Scientist: The target is the dodecin flavoprotein from bacteria.
Target sequence: MSEHVYKIVELVGSSPDGIEAAIQNAVSRASKTIRHMRWFEVVETRGHLAEGNIAHYQVTVKIGFTLEDGESL
Starting binder sequence: SEERLSERDQIARAWMRIMARLYAEGASLGELLRFMRPVDERRYRRVADRALASGDPEAQRAATIFLAVLEELRRRR
The structures and binding effects discussed here are all computational inferences, not observations. Could Q10E, on the binder's first helix, cost it some of its grip on the target?

Colleague: Yes, the grip is predicted to loosen, so the starting design remains the parent. Q10 lies against the target's I19 and E20. With E10, the model no longer settles on a clear way for the two proteins to fit together. A likely reason is charge: the substitution puts a negative side chain beside the target's negative E20, where a neutral one sat before.

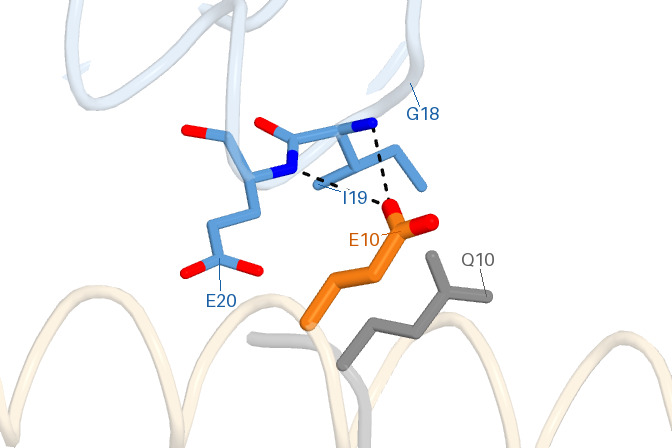
Q10E in close-up, with the old side chain gray, the new one orange and the target's G18, I19 and E20 blue. The close-ups each come from a single predicted structure, whose polar contacts are dashed; the text counts only contacts that most of the models share.

Scientist: Would F35Y, on the second helix, be considered an affinity-maturing change?

Colleague: No, it is predicted to erode affinity, and the parent is unchanged. F35 rests against the target's W39, one aromatic ring near another. Tyrosine keeps the ring but adds a polar hydroxyl, which may suit this greasy contact less well. The binding pose becomes uncertain, so no new contacts can be read with confidence.

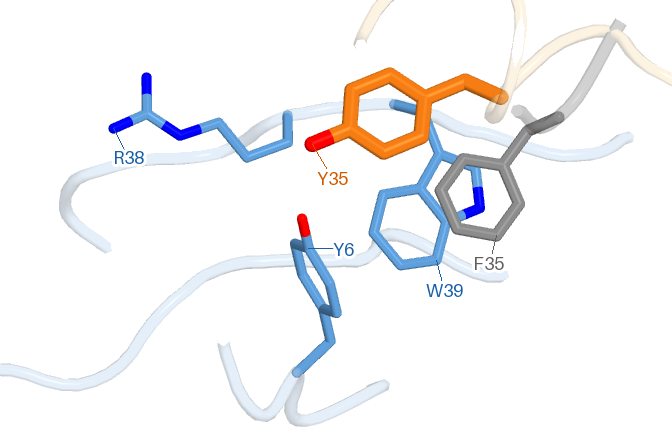
F35Y laid onto the earlier design's pose, near the target's Y6, R38 and W39.

Scientist: Should A14N, in the middle of the first helix, be considered a gain-of-binding variant?

Colleague: No, it is predicted to lose binding, and the parent stands. A14 sits close against the target's E20, and its backbone hydrogen-bonds to that residue. Asparagine is bulkier and polar, and probably fits less easily into such a close approach. Again the model finds no dependable placement.

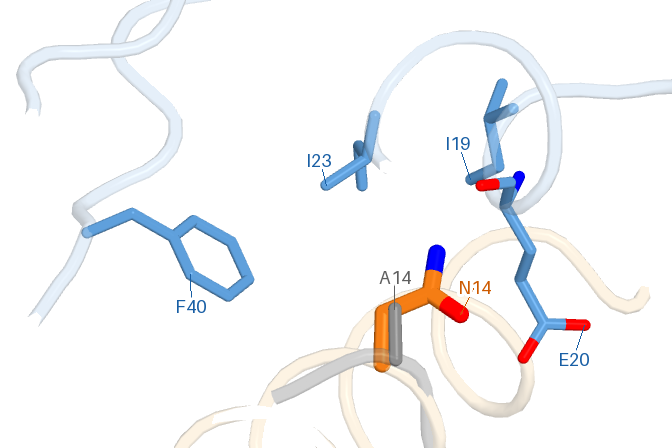
A14N laid onto the earlier design's pose, near the target's I19, E20, I23 and F40.

Scientist: Does E31Y, on the second helix, weaken or strengthen the binder's grip on the target?

Colleague: It weakens it, by prediction, and is not carried forward. E31 forms a salt bridge with the target's R38 and lies along it. Tyrosine has no negative charge to offer that arginine, which plausibly explains the loss. The modelled pose is also no longer trustworthy.

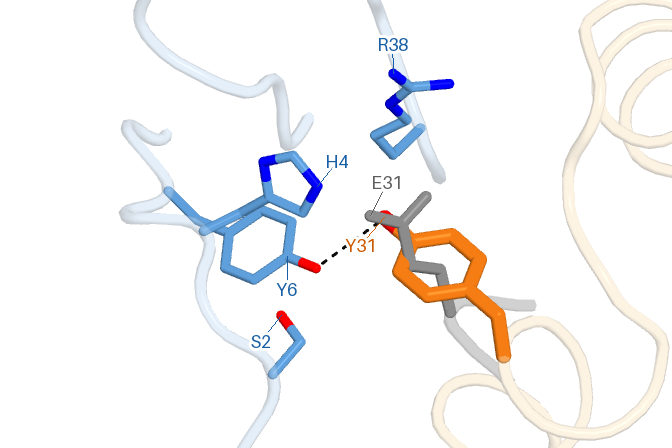
E31Y in close-up, with the target's S2, H4, Y6 and R38.

Scientist: Could L22F, near the end of the first helix, cost the binder some of its grip?

Colleague: No, the grip is predicted to tighten, and L22F joins the parent. L22 touches only the target's R38. F22 reaches V27, M37, R38, W39 and F40, and the binder's A27 now meets R38 as well. The backbone hydrogen bond from A14 to E20 disappears, but the larger aromatic side chain probably repays that by covering much more nonpolar surface.

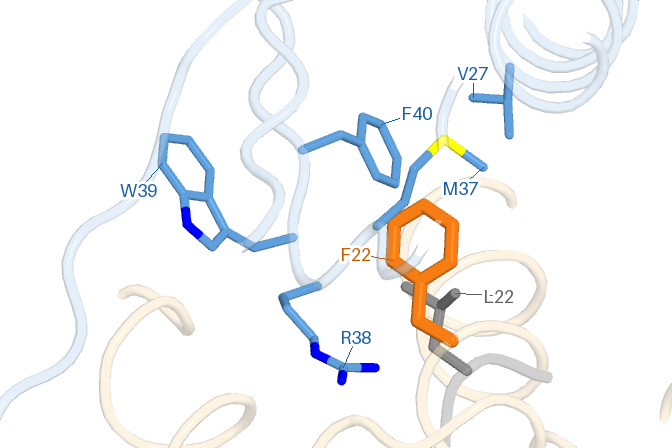
L22F in close-up, with the target's V27, M37, R38, W39 and F40.

Scientist: With F22 in place, would F35G be considered an affinity-maturing change?

Colleague: No, it is predicted to erode affinity badly, so F35 stays in the parent. F35 now leans on both Y6 and W39 of the target. Glycine has no side chain to do that job, and nothing else is changed to take it over, which likely leaves those aromatic residues poorly covered. The model gives no reliable pose.

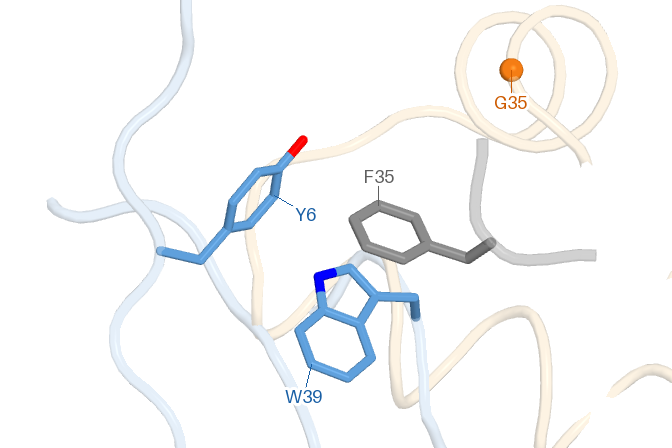
F35G laid onto the earlier design's pose, near the target's Y6 and W39.

Scientist: Should A14E and E31D together be considered a gain-of-binding variant?

Colleague: No, the pair is predicted to lose binding by a large margin, and the parent keeps A14 and E31. In the parent, A14 nestles against the target's E20 and I23, while E31 hydrogen-bonds to Y6 and lies along R38. The pair leaves no pose to rely on. E14 would bring a negative charge up to E20, a plausible source of trouble, whereas D31 keeps its charge. Still, this design alone cannot divide the blame.

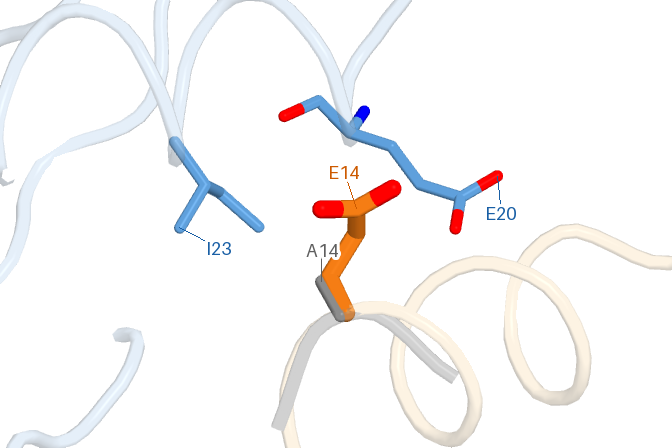
A14E laid onto the earlier design's pose, near the target's E20 and I23.

Scientist: Do R34I and F35G, neighbours on the second helix, weaken or strengthen the grip when made together?

Colleague: They strengthen it, by prediction, and both enter the parent. R34 makes only marginal contact with the target's Y6, but I34 settles against W39. G35 merely grazes W39, F40 and E41. E7 picks up a contact with I19, while Q10 and I11 each lose theirs. Since F35G alone does badly, its partner matters here: nonpolar I34 probably takes over the covering of W39. R34I has not been tested by itself, so the credit belongs to the pair.

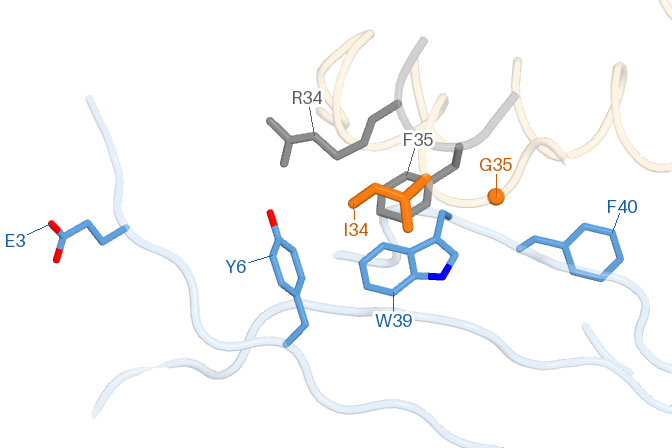
R34I and F35G in close-up, with the target's E3, Y6, W39 and F40.

Scientist: Could W15Q, on the first helix, cost the binder some of its grip?

Colleague: No, the grip is predicted to tighten, and Q15 joins the parent. That is not obvious from the contacts. W15 lies against the target's F40 and its side chain hydrogen-bonds to the F40 backbone; Q15 keeps the first contact and loses the second. Elsewhere, the binder's R17 gains a salt bridge with E20. That pairing of opposite charges may help, but the contacts do not settle the matter.

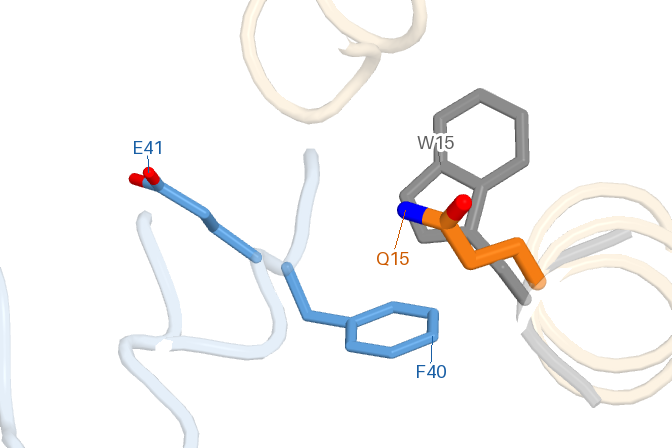
W15Q in close-up, with the target's F40 and E41.

Scientist: Would A14L combined with A27R, in the loop between the helices, be considered an affinity-maturing change?

Colleague: No, the pair is predicted to erode affinity severely, and the parent keeps both alanines. A14 touches the target's E20 and I23, and A27 touches R38. Neither replacement has a dependable modelled position. L14 is bulkier where the fit is close, and R27 brings a positive charge to a positive arginine; either could hurt, and the design does not separate them.

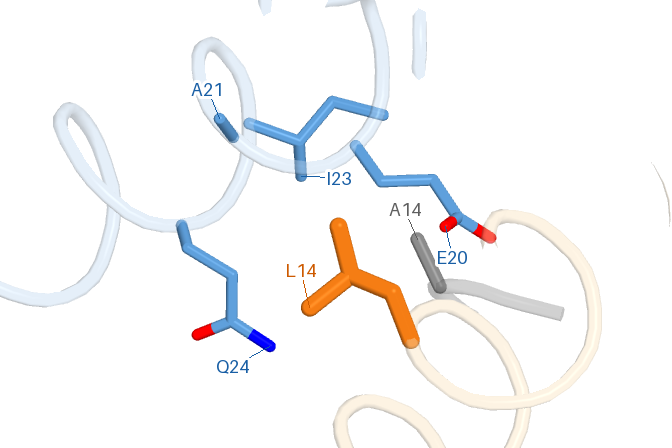
A14L laid onto the earlier design's pose, near the target's E20, A21, I23 and Q24.

Scientist: Should I18W, on the first helix, together with G35V, on the second, be considered a gain-of-binding variant?

Colleague: No, it is predicted to lose binding heavily, and the parent is unchanged. Yet the new side chains touch more, not less. I18 meets the target's Q24, V27 and F40; W18 keeps these, adds S28 and hydrogen-bonds to Q24. V35 presses on W39 and E41, which G35 only grazed. What disappears is the R17 salt bridge with E20 and the backbone hydrogen bond from G26 to R38. Perhaps the added bulk disturbs the fit elsewhere, but the two substitutions cannot be told apart.

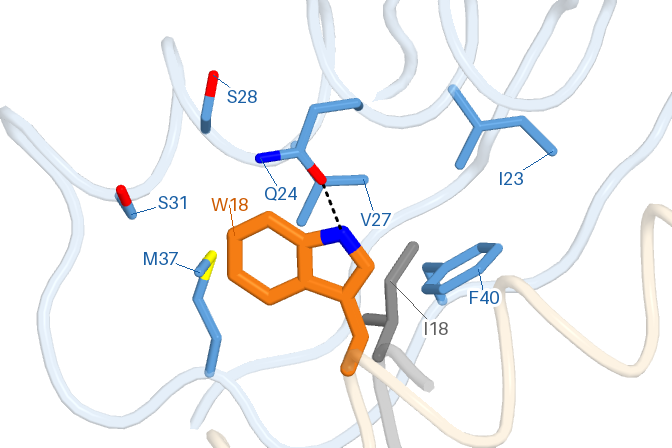
I18W in close-up, with the target's I23, Q24, V27, S28, S31, M37 and F40.

Scientist: Do I18L and E31R together weaken or strengthen the binder's grip?

Colleague: They weaken it greatly, by prediction, and neither is kept. E31 now hydrogen-bonds to the target's Y6 and forms a salt bridge with R38, while I18 covers Q24, V27 and F40. The double variant has no credible pose. R31 would set positive against positive at R38, so it is the easier one to suspect, though L18 is not cleared.

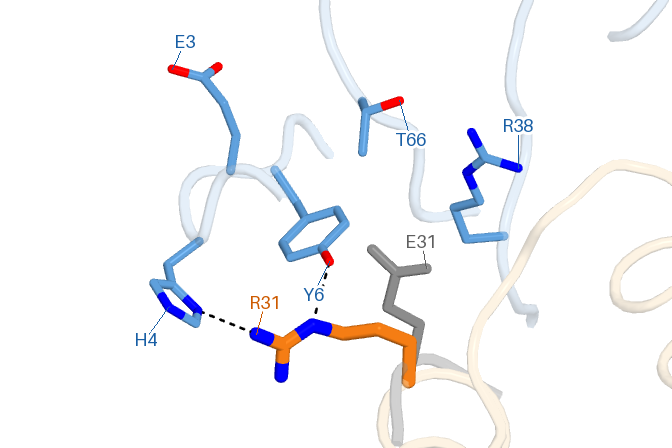
E31R in close-up, with the target's E3, H4, Y6, R38 and T66.

Scientist: Could E31I, by itself, cost the binder some of its grip?

Colleague: Yes, the grip is predicted to loosen markedly, and E31 remains in the parent. I31 still lies against the target's Y6 and R38 and even adds W39, while the binder's R37 gains a salt bridge with E41. But the hydrogen bond to Y6 and the salt bridge to R38 are gone, as are I18's contact with Q24 and G26's backbone hydrogen bond to R38. The likely lesson is that nonpolar contact does not replace a negative charge facing R38.

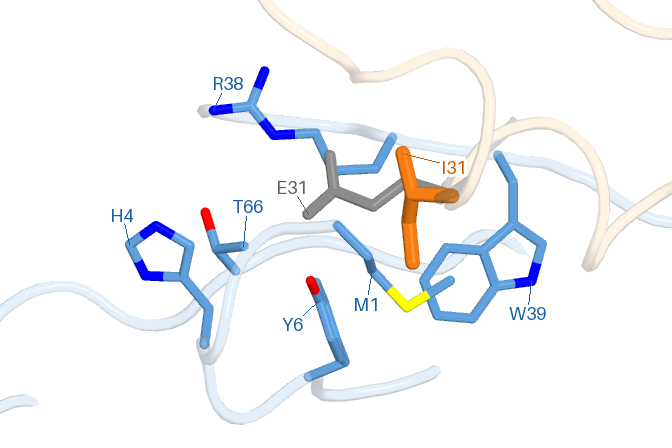
E31I in close-up, with the target's M1, H4, Y6, R38, W39 and T66.

Scientist: Would M19N, on the first helix, be considered an affinity-maturing change?

Colleague: No, it is predicted to erode affinity sharply, so M19 stays. Neither M19 nor N19 has a lasting contact with the target. The changes appear around it: Q10 loses E20, I18 loses Q24 and F22 loses F40. Putting a polar side chain in place of a nonpolar one may upset the binder's own packing, but the contacts do not show that directly.

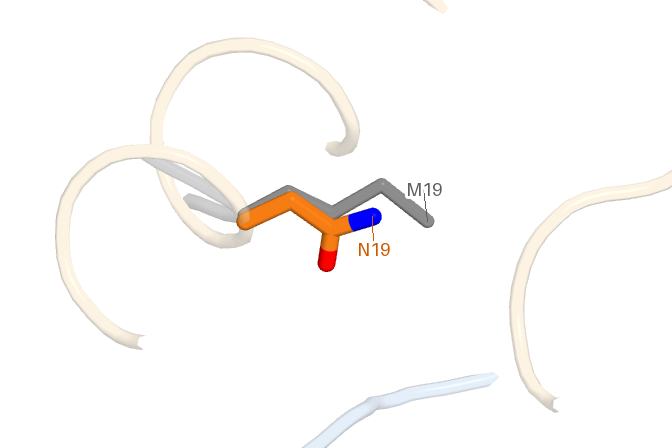
M19N in close-up, where no target residue is close enough to be drawn.

Scientist: Should I34T, on the second helix, be considered a gain-of-binding variant?

Colleague: No, binding is predicted to be about neutral, and the parent keeps I34. Both side chains rest against the target's W39, though F22 loses its contact with F40. Threonine is similar in shape to isoleucine but smaller and more polar, and apparently covers W39 well enough.

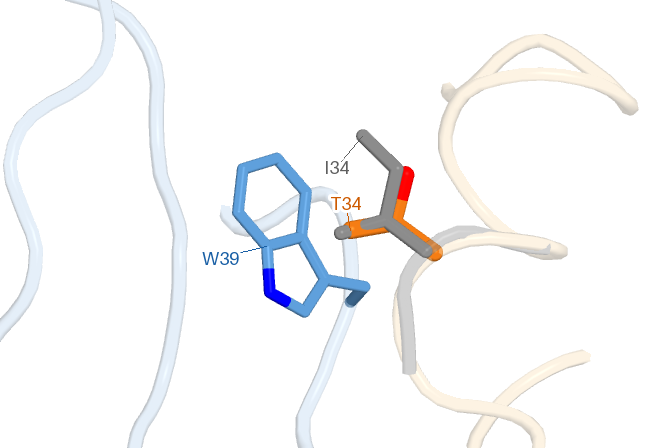
I34T in close-up, with the target's W39.

Scientist: Does E31D weaken or strengthen the grip when made alone?

Colleague: Neither, by prediction; the grip is essentially unchanged, and the parent keeps E31. D31 still hydrogen-bonds to the target's Y6 and lies along R38, though the salt bridge is no longer seen. I34 gains a contact with Y6. Aspartate is shorter but equally negative, which probably explains why it is tolerated where tyrosine and isoleucine are not.

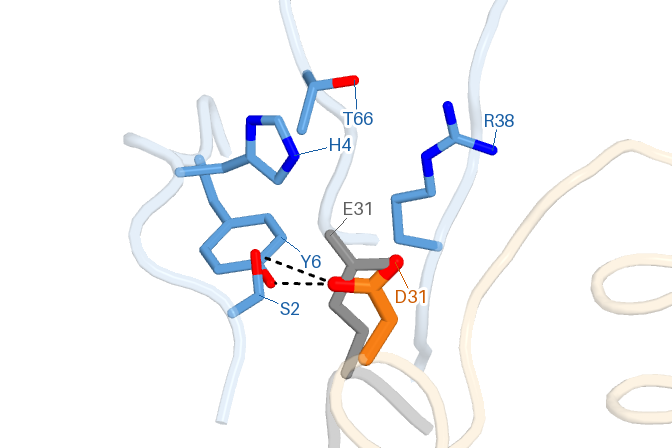
E31D in close-up, with the target's S2, H4, Y6, R38 and T66.

Scientist: Could A14H, on the first helix, and A27Q, in the loop, cost the binder some of its grip?

Colleague: Yes, the grip is predicted to loosen greatly, and both alanines stay. They touch E20 and I23, and R38, respectively; with the larger polar replacements, the model cannot place the binder convincingly. Bulk at position 14 is a reasonable suspect, given A14N, but A27Q may contribute.

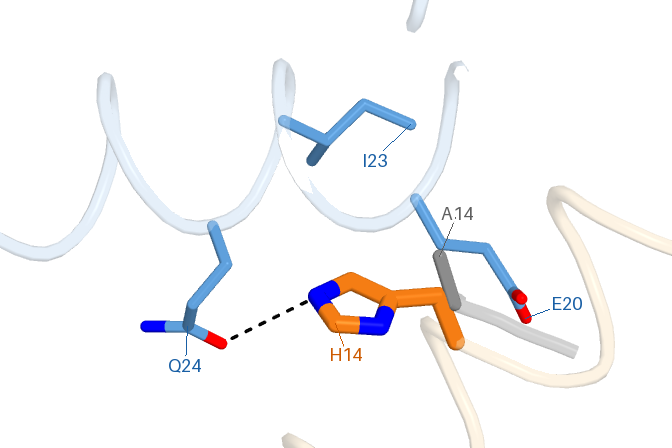
A14H in close-up, with the target's E20, I23 and Q24.

Scientist: Would R13M, on the first helix, be considered an affinity-maturing change?

Colleague: No, affinity is predicted to stay about flat, and R13 is retained. R13 forms a salt bridge with the target's E20, whereas M13 has only a glancing contact there. Around it, Q15's side chain gains a hydrogen bond to the F40 backbone, R17 lies against E20 and I18 reaches I23, while Q10 loses E20 and A14 loses I23. Perhaps R17, also positive, makes the loss of R13's charge affordable.

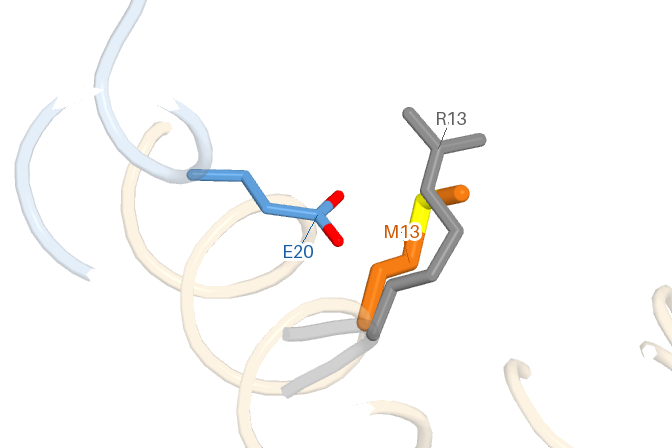
R13M in close-up, with the target's E20.

Scientist: Should I11Y, on the first helix, with E31D, on the second, be considered a gain-of-binding variant?

Colleague: No, it is predicted to lose binding by a wide margin, and the parent is unchanged. Y11 still lies against the target's V42, as I11 does, and D31 keeps Y6 and R38 without the salt bridge. E25 gains a backbone hydrogen bond to R38 and I34 gains Y6, but E7 loses its hydrogen bond to T45, Q10 loses E20 and G26 loses its backbone bond to R38. E31D alone is roughly neutral, so suspicion falls on I11Y, perhaps through its size and polarity, or on the combination.

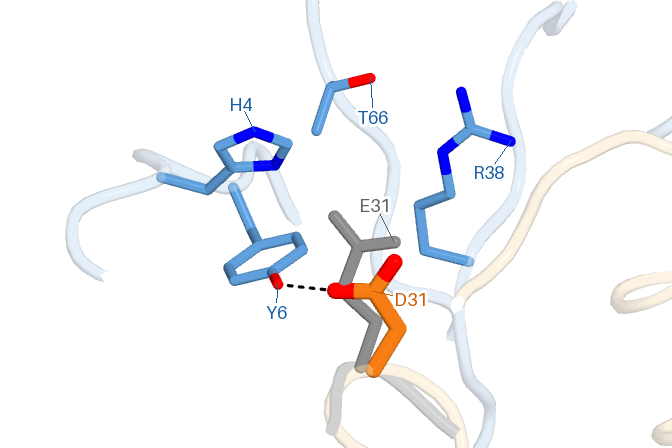
E31D from this double variant in close-up, with the target's H4, Y6, R38 and T66.

Scientist: Which design stands as the overall best?

Colleague: The one carrying L22F, R34I, F35G and W15Q, predicted to bind far better than the starting design.
Final binder sequence: SEERLSERDQIARAQMRIMARFYAEGASLGELLIGMRPVDERRYRRVADRALASGDPEAQRAATIFLAVLEELRRRR

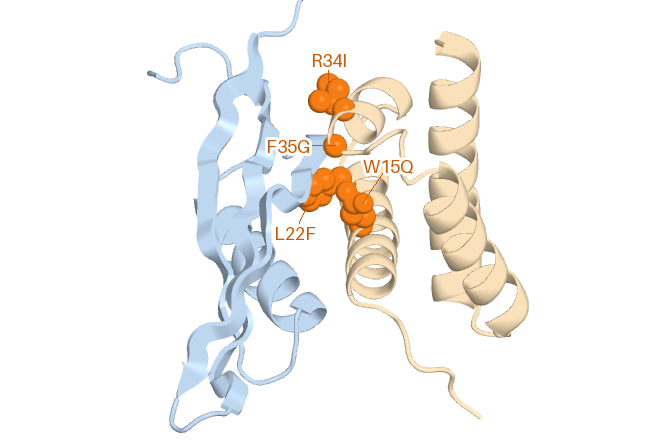
The whole final complex, with the target pale blue, the binder pale orange and the side chains that differ from the start shown as orange spheres.

Scientist: So what does this target want from a binder?

Colleague: The predictions favor a large aromatic side chain at position 22, where F22 covers V27, M37, R38, W39 and F40. They favor an acid at 31, facing Y6 and R38: glutamate and aspartate do about equally well, while tyrosine and isoleucine lose out, and arginine fails in a pair.

Around E20, the advice is to avoid adding negative charge. Neutral Q10 is favored over glutamate, and R17 offers a positive partner; R13 does too, but appears dispensable. Position 14 seems to want a small side chain: asparagine fails alone, and glutamate, leucine and histidine fail in pairs.

Against W39, isoleucine or threonine at 34 works beside G35, but glycine at 35 is harmful while R34 is still there. Q15 is favored over tryptophan against F40, for reasons the contacts leave open.

Other positions call for more caution. Keeping I18 against Q24, V27 and F40, I11 against V42 and A27 against R38 is sensible, but their replacements were only tried in pairs. E7's hydrogen bond to T45 and G26's backbone bond to R38 belong to the best design, though neither residue was varied. And M19 is worth keeping although it does not touch the target: a position away from the interface can still matter.